User: The target is a bacterial TfoX N-terminal domain-containing protein.

Target sequence: MKRDDGFIDYLHELLDPLGAISTRRMFGGHGVYCGGVFFAIVIDNRLYLKVDDETRAQFDAAGCAPFVYEGKDKPVEMSYWSAPEAAMDSEEEMRPWAKLAIAAALRKPAKKAARVKATAAKRKRTPSA

Starting minibinder: SDEQDKRNRELLAEVVEANMELIMYYEDLLDQPGLDEGERARIRRRMIRDLRASVNRMVEKGLISQEVADNAMYIILKLTSQ

Co-folded model of the target and the binder:
Amino acid sequence: MKRDDGFIDYLHELLDPLGAISTRRMFGGHGVYCGGVFFAIVIDNRLYLKVDDETRAQFDAAGCAPFVYEGKDKPVEMSYWSAPEAAMDSEEEMRPWAKLAIAAALRKPAKKAARVKATAAKRKRTPSA
Amino acid sequence: SDEQDKRNRELLAEVVEANMELIMYYEDLLDQPGLDEGERARIRRRMIRDLRASVNRMVEKGLISQEVADNAMYIILKLTSQ
């Protein structure tokens, strides 16, 4: 299920107009990047887009739901929400939602990513081509 | 309280999410062809060490409580154990 190359190929086509789309394996699924910005994840052939306080209401109103991990005591709602069903139909439908996700990703990750990446970068000098 | 519990769950999600790229980095290393079981074990040990260090730094800086850190490591260890 998680290794459905057809779904990943479709996502590349669907998201291609946004720019340089790339994916990396994660948690038995994938992380999705646009121009180096990590803005979405794929789990069980479902696309989940980055959401924050500024965009949550729009995703909620569209009937989207957060991806949930089982925590130690209670479920943990991640800040990646399902893409609206209509967005999966075409590039035009997806574009506004993906842009919201990219914007949300840009608003948060610099602070936390810089701390994590700075540690990893000091131990690795070779940039990925 | 329900309010504090909700905030703790939000912080927990943020900690897990902040470490996703580090997890992806190690997943790329584990995807290399030709790794034997010893090499895989060493990569996994290094991954866990680096993830734990990342989470511990957040505690040291006062960004999260130890309780949130322990819960985050629980989730991370489950997600990274195949």
């Amino acid at each position: 299920m998680k290794r459905d190359d057809g779904f990943i190929d479709y996502l590349h086509e669907l998201l291609d107009p946004l720019g340089a789309i790339s994916t990396r394996r994660m948690f038995g699924g994938h992380g999705v990047y646009c121009g180096g910005v990590f803005f979405a994840i794929v789990i069980d052939n479902r696309l989940y887009l980055k959401v924050d306080d500024e965009t949550r209401a729009q995703f909620d109103a569209a009937g989207c739901a957060p991806f949930v991990y089982e925590g130690k005591d209670k479920p943990v709602e991640m800040s990646y929400w399902s893409a609206p069903e209509a967005a999966m139909d075409s590039e035009e439908e997806m574009r506004p939602w993906a842009k919201l996700a990219i914007a949300a990703a840009l608003r948060k990750p610099a602070k936390k990513a810089a701390r994590v990446k700075a540690t990893a970068a000091k131990r690795k000098r070779t940039p990925s081509a | 309280s329900d309010e504090q519990d909700k905030r703790n769950r939000e912080l927990l999600a943020e900690v897990v999410e902040a470490n996703m790229e580090l997890i992806m980095y190690y997943e790329d290393l584990l995807d290399q062809p030709g790794l034997d079981e010893g090499e895989r074990a060493r990569i996994r040990r290094r991954m866990i060490r680096d993830l734990r260090a990342s989470v511990n730094r957040m505690v040291e800086k006062g960004l999260i409580s130890q309780e949130v850190a322990d819960n985050a490591m629980y989730i991370i260890l489950k997600l990274t154990s195949q």

Model: Every binding outcome here is judged from a predicted interface, so structures and results alike are computed, not measured.

User: What does Lys61Ala do to the binder?

Model: Predicted binding is unchanged. Neither lysine nor alanine keeps contact with the target from this spot on helix 2, and the starting sequence remains the working design.

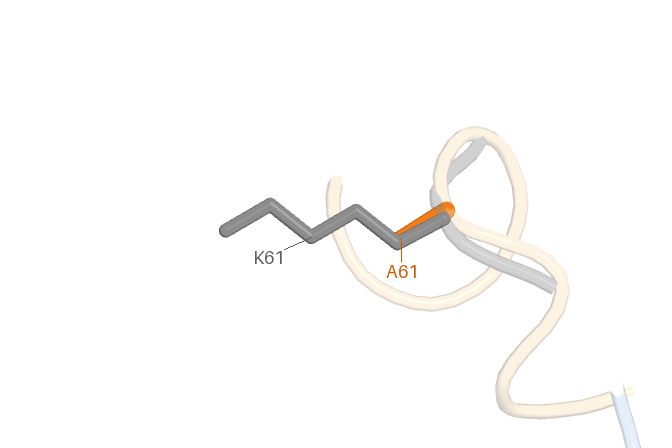
Lys61Ala, with the old side chain gray and the new one orange; target residues, blue in other close-ups, are too distant to appear. Only one of the repeated predictions is pictured each time, with dashes for its possible hydrogen bonds; the text counts only contacts that most of the models share.

User: And Glu21His, on helix 1?

Model: This mutant is predicted to bind more weakly. Glutamate hydrogen-bonds to target Tyr33 and rests against both that ring and Phe38, whereas histidine keeps only Phe38. Losing Tyr33 is the likely cost, so Glu21 stays.

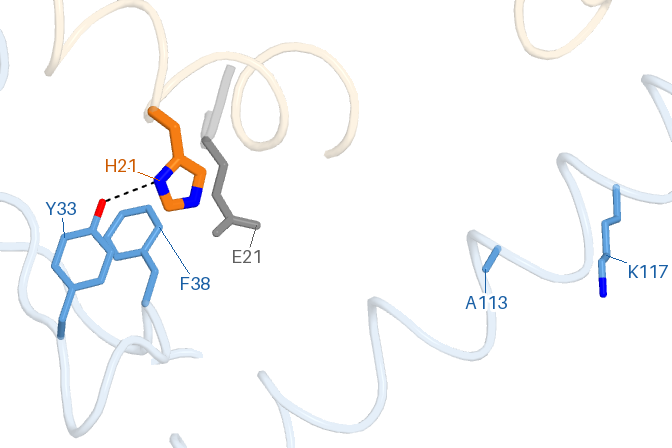
Glu21His beside target Tyr33 and Phe38.

User: How does Ala13Tyr fare?

Model: Predicted binding is greatly reduced. The alanine methyl on helix 1 sits against target Met78. With tyrosine the binder cannot be placed reliably, so crowding by the ring is only an inference.

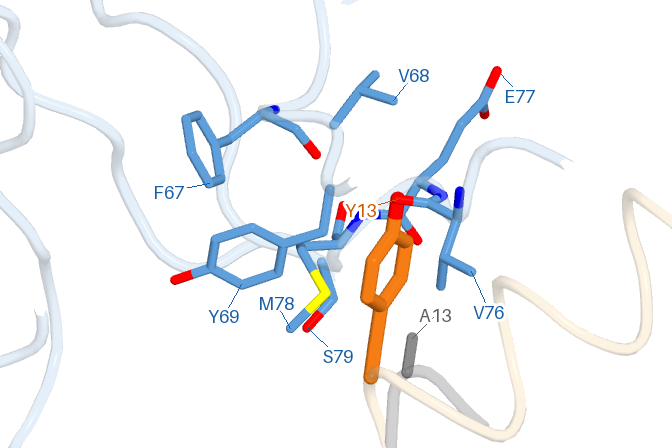
Ala13Tyr overlaid on the earlier pose, near target Tyr69, Val76 and Met78.

User: What about Ala13Trp?

Model: It too is predicted to bind far more weakly. No dependable arrangement emerges, plausibly because the indole cannot fit where alanine meets target Met78. Ala13 stays.

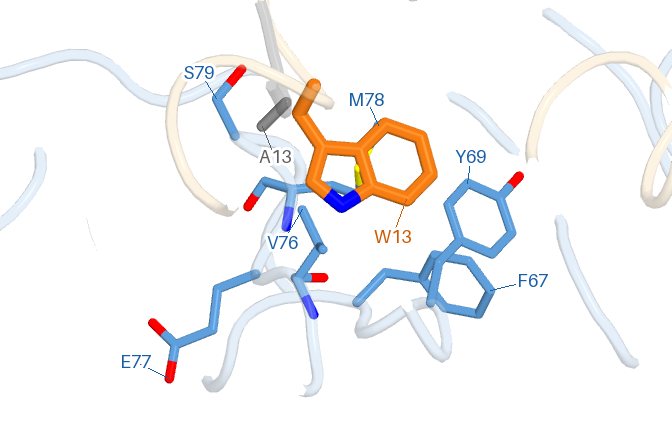
Ala13Trp overlaid on the earlier pose, near target Phe67, Val76 and Met78.

User: What happens with Leu79Ile, on helix 3?

Model: Predicted binding is improved, and this becomes the working design. Leucine touches target Phe27 and Tyr69, while isoleucine touches only Tyr69. Branching nearer the backbone may fit better, but the contacts alone don't explain the gain.

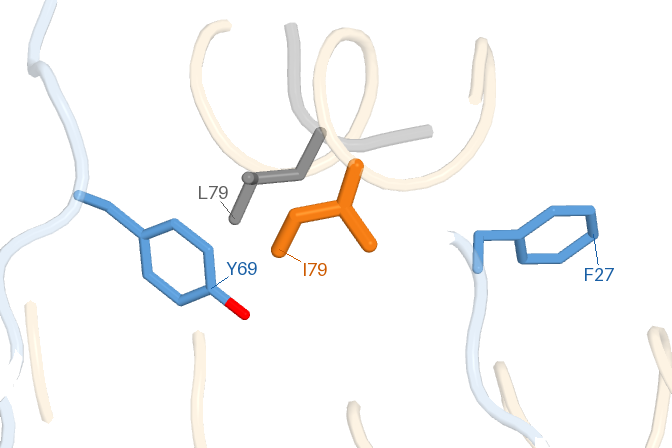
Leu79Ile with target Phe27 and Tyr69.

User: And Ile23Met?

Model: It is predicted to strengthen binding and joins Ile79 in the working design. Both side chains reach from helix 1 to target Phe27, and an unbranched, flexible one may settle better against the ring. The gain comes although binder Asn71 loses touch with target Lys72.

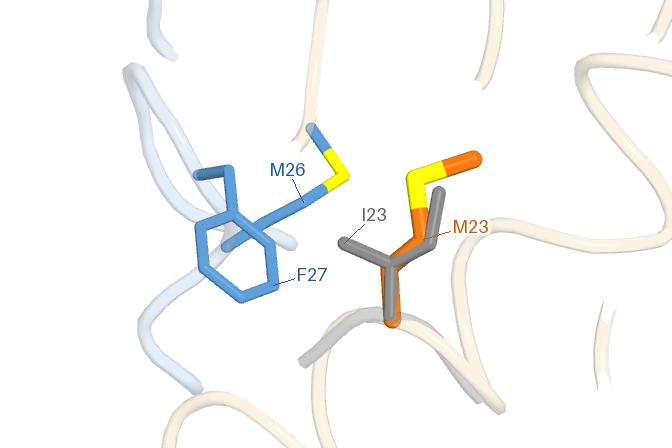
Ile23Met with target Met26 and Phe27.

User: What does Leu12Thr + Glu27Ser do?

Model: The mutant is predicted to bind more tightly, so both helix 1 substitutions carry forward. Thr12 keeps leucine's contact with target Val76. Ser27 still meets target Phe27 but gives up glutamate's packing and salt bridge with Arg25. Elsewhere, binder Asn71 gains a hydrogen bond to the target's Lys72 backbone, and binder Val16 loses contact with target Tyr69. Neither substitution appears alone, so neither can take the credit.

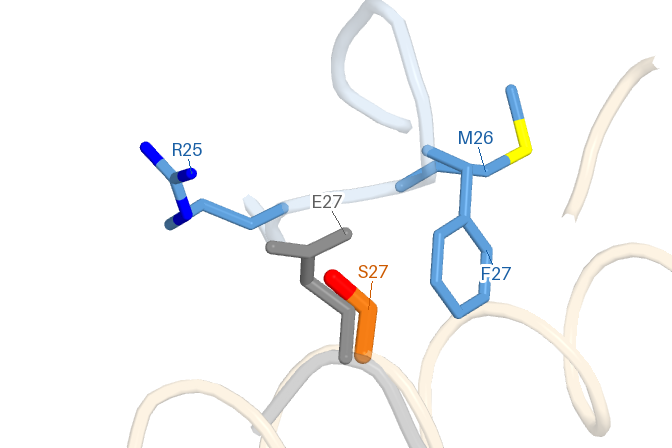
Glu27Ser with target Arg25, Met26 and Phe27.

User: How about Tyr74His?

Model: Predicted binding stays about level, and Tyr74 is retained. Either ring on helix 3 lies against the target loop at Gly71 and Lys72, suggesting that the tyrosine hydroxyl adds little.

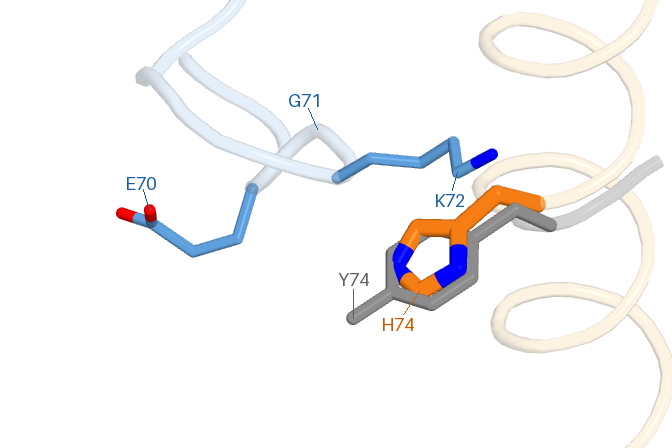
Tyr74His with target Glu70, Gly71 and Lys72.

User: And Met23Leu?

Model: This leaves predicted binding unchanged, so Met23 remains. Leucine also contacts target Phe27. Binder Glu17 gains a salt bridge to target Lys108, while binder Thr80 loses Phe27. Unlike the original isoleucine, neither leucine nor methionine branches at the beta carbon, which may be what matters here.

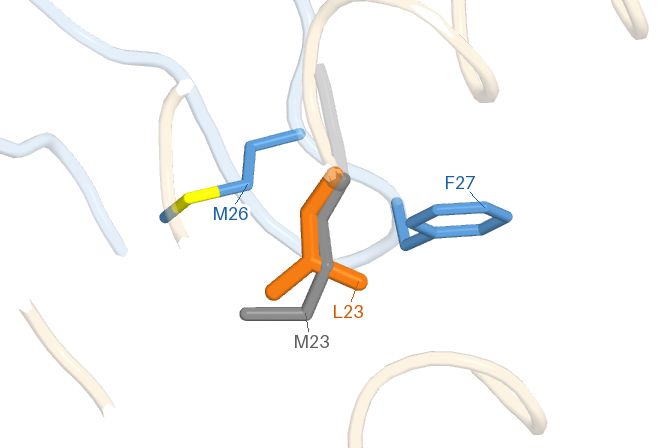
Met23Leu with target Met26 and Phe27.

User: What comes of Ile79Trp?

Model: It is predicted to bind about equally well, and Ile79 stays. Where isoleucine meets only target Tyr69, tryptophan also reaches Met26, Ile43 and Phe67. It hydrogen-bonds to the Met26 backbone, and its own backbone bonds to Tyr69. The binder shifts, bringing its Met20 against target Tyr80 and its Met23 against target Met26, while its Ser27 hydrogen-bonds to the target's Phe27 backbone. Why these added contacts bring no benefit is unclear.

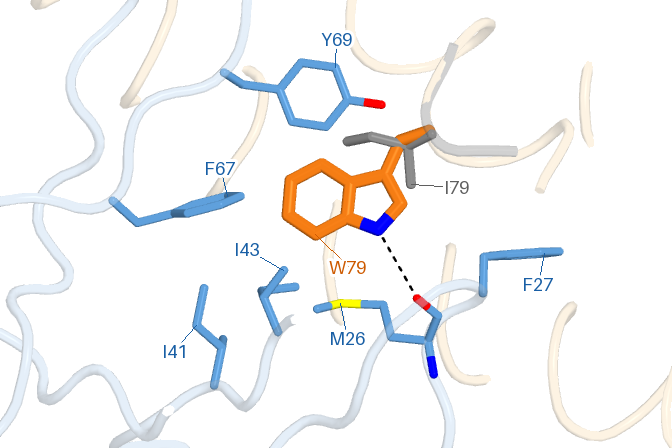
Ile79Trp among target Met26, Ile43, Phe67 and Tyr69.

User: What about Ala13Val?

Model: Valine is predicted to weaken binding and is not kept. It touches target Val76 as well as Met78, but the binder moves: its Thr12 leaves Val76, and its Asn71 loses the hydrogen bond to target Lys72. Even modest bulk seems to displace the helix.

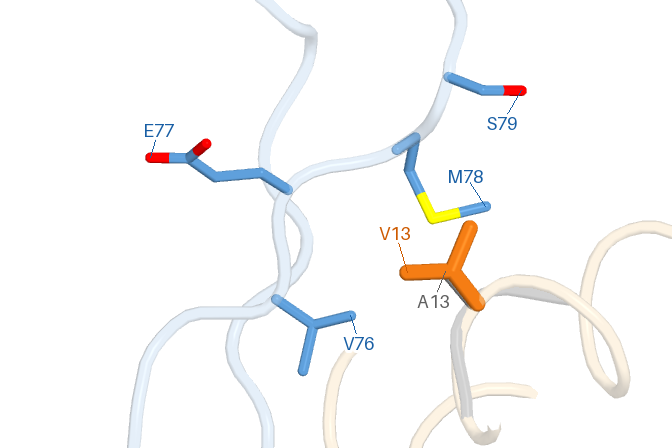
Ala13Val with target Val76 and Met78.

User: And Ala13Leu?

Model: Predicted binding is sharply reduced, so alanine remains. Leucine extends beyond target Met78 to Ser79, and the pose changes. Binder Arg9, Glu17 and Glu21 lose their packing against target Lys74, Ser79 and Phe38, respectively. As with the other replacements here, lack of room is the likely cause.

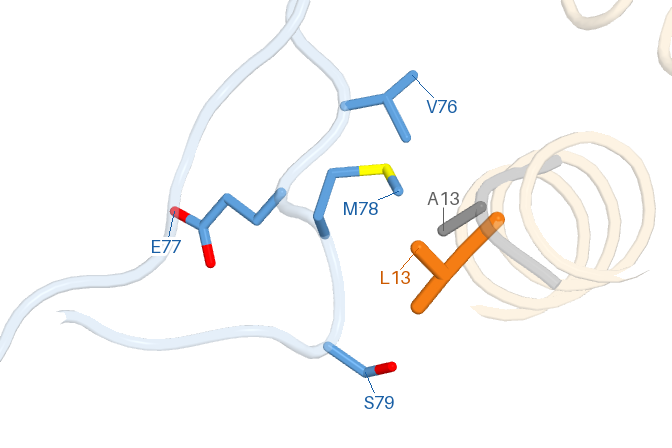
Ala13Leu with target Met78 and Ser79.

User: How does Arg9Leu do?

Model: There is no real change in predicted binding. Leucine on helix 1 keeps the contact with target Lys74 and removes the positive charge beside it. The binder repositions, and its Asp5 forms a salt bridge with that lysine. The original repulsion may cost little, and Arg9 stays.

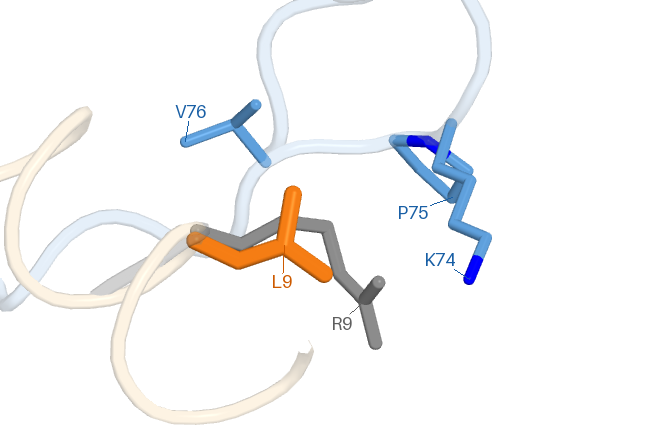
Arg9Leu with target Lys74, Pro75 and Val76.

User: What about Glu17Asp + Asp31Met?

Model: Together these helix 1 substitutions leave predicted binding unchanged, and neither is adopted. Glu17 forms a salt bridge with target Lys50, hydrogen-bonds to Ser79 and lies along Met78, Ser79 and Tyr80. The shorter aspartate loses Met78 and Ser79, but pairs with both Lys50 and Lys108 and hydrogen-bonds to Tyr80. Binder Met31 still touches target Arg25, without aspartate's salt bridge. Gains and losses may cancel.

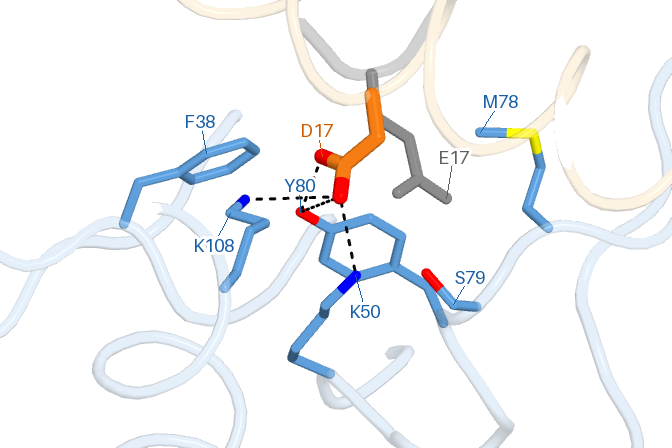
Glu17Asp with target Lys50, Ser79, Tyr80 and Lys108.

User: And Ala18Glu?

Model: Predicted binding is much the same, so Ala18 is kept. Alanine has no lasting target contact from this part of helix 1, while glutamate forms a salt bridge with target Lys108. Such pairs often barely repay the cost of shedding water, which may apply here.

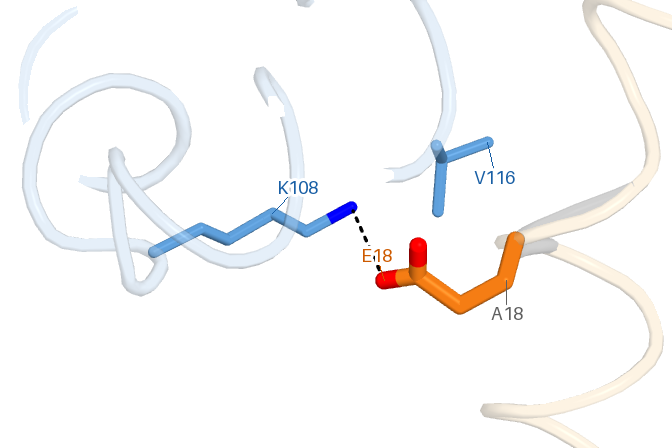
Ala18Glu with target Lys108 and Val116.

User: What does Tyr25Asp do?

Model: It is predicted neither to strengthen nor to weaken binding, and Tyr25 stays. Tyrosine on helix 1 only grazes target Arg24. Aspartate makes a salt bridge with it, apparently for little net return.

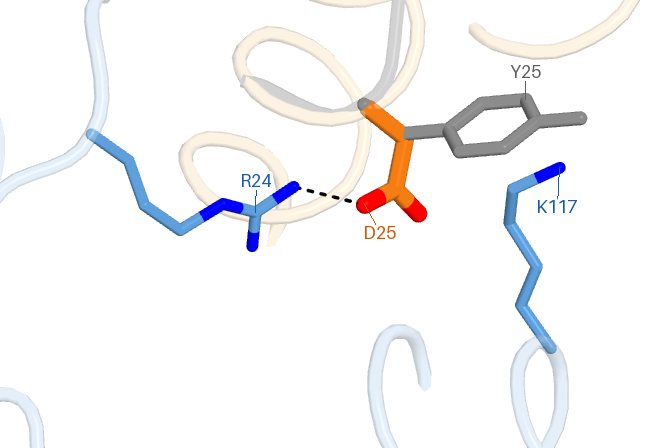
Tyr25Asp with target Arg24 and Lys117.

User: And Asp31Ile?

Model: Predicted binding is unchanged, as is the working design. Isoleucine stays against target Arg25 but cannot form aspartate's salt bridge, suggesting that the charge is dispensable.

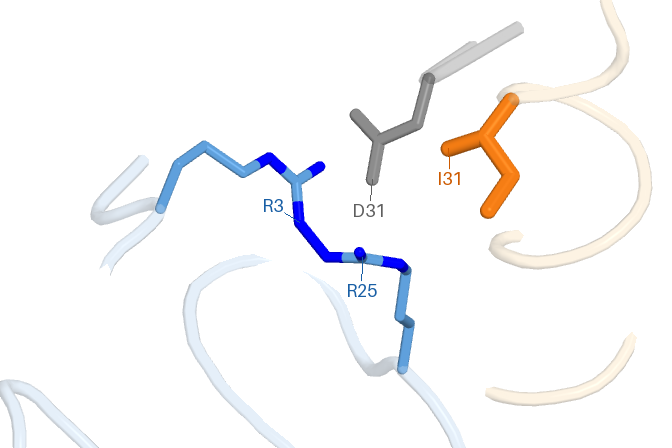
Asp31Ile with target Arg3 and Arg25.

User: Which design is best overall?

Model: The working design carrying Leu12Thr + Ile23Met + Glu27Ser + Leu79Ile. It is predicted to bind far more tightly than the start, and its interface is modelled with confidence.

Its sequence: SDEQDKRNRELTAEVVEANMELMMYYSDLLDQPGLDEGERARIRRRMIRDLRASVNRMVEKGLISQEVADNAMYIILKITSQ

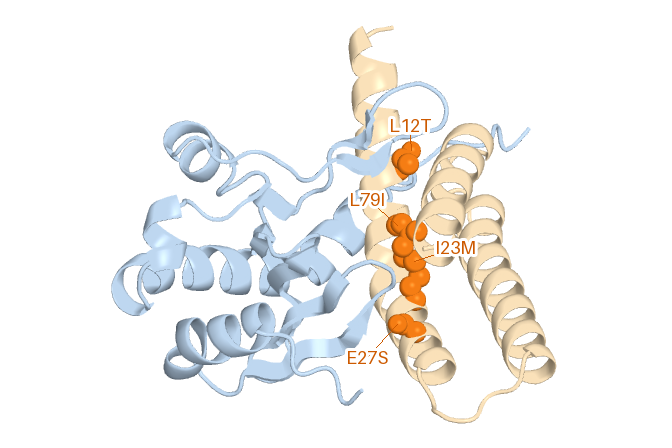
The final complex, with the target pale blue, the binder pale orange and side chains that differ from the start as orange spheres.

User: What does this target want from a binder?

Model: The predictions favor helix 1 lying close against the target's strands. That calls for a small residue, alanine, at binder position 13 against target Met78, and for Glu21, which hydrogen-bonds to target Tyr33. Binder Met20 and Met24 cover target Met26 and Phe38, though neither is varied, and an acidic residue at 17 pairs with target Lys50.

Around the target's Phe27 and Tyr69, hydrophobic shape seems to matter: methionine or leucine is favored over isoleucine at binder position 23, and isoleucine over leucine at 79, where tryptophan does about as well as isoleucine. Binder Thr12 and Ser27 are supported only as a pair, and either tyrosine or histidine serves at 74.

The predictions argue against larger side chains at 13 and histidine at 21. Adding salt bridges at 18 or 25, or removing the one at 31, makes little difference to predicted binding.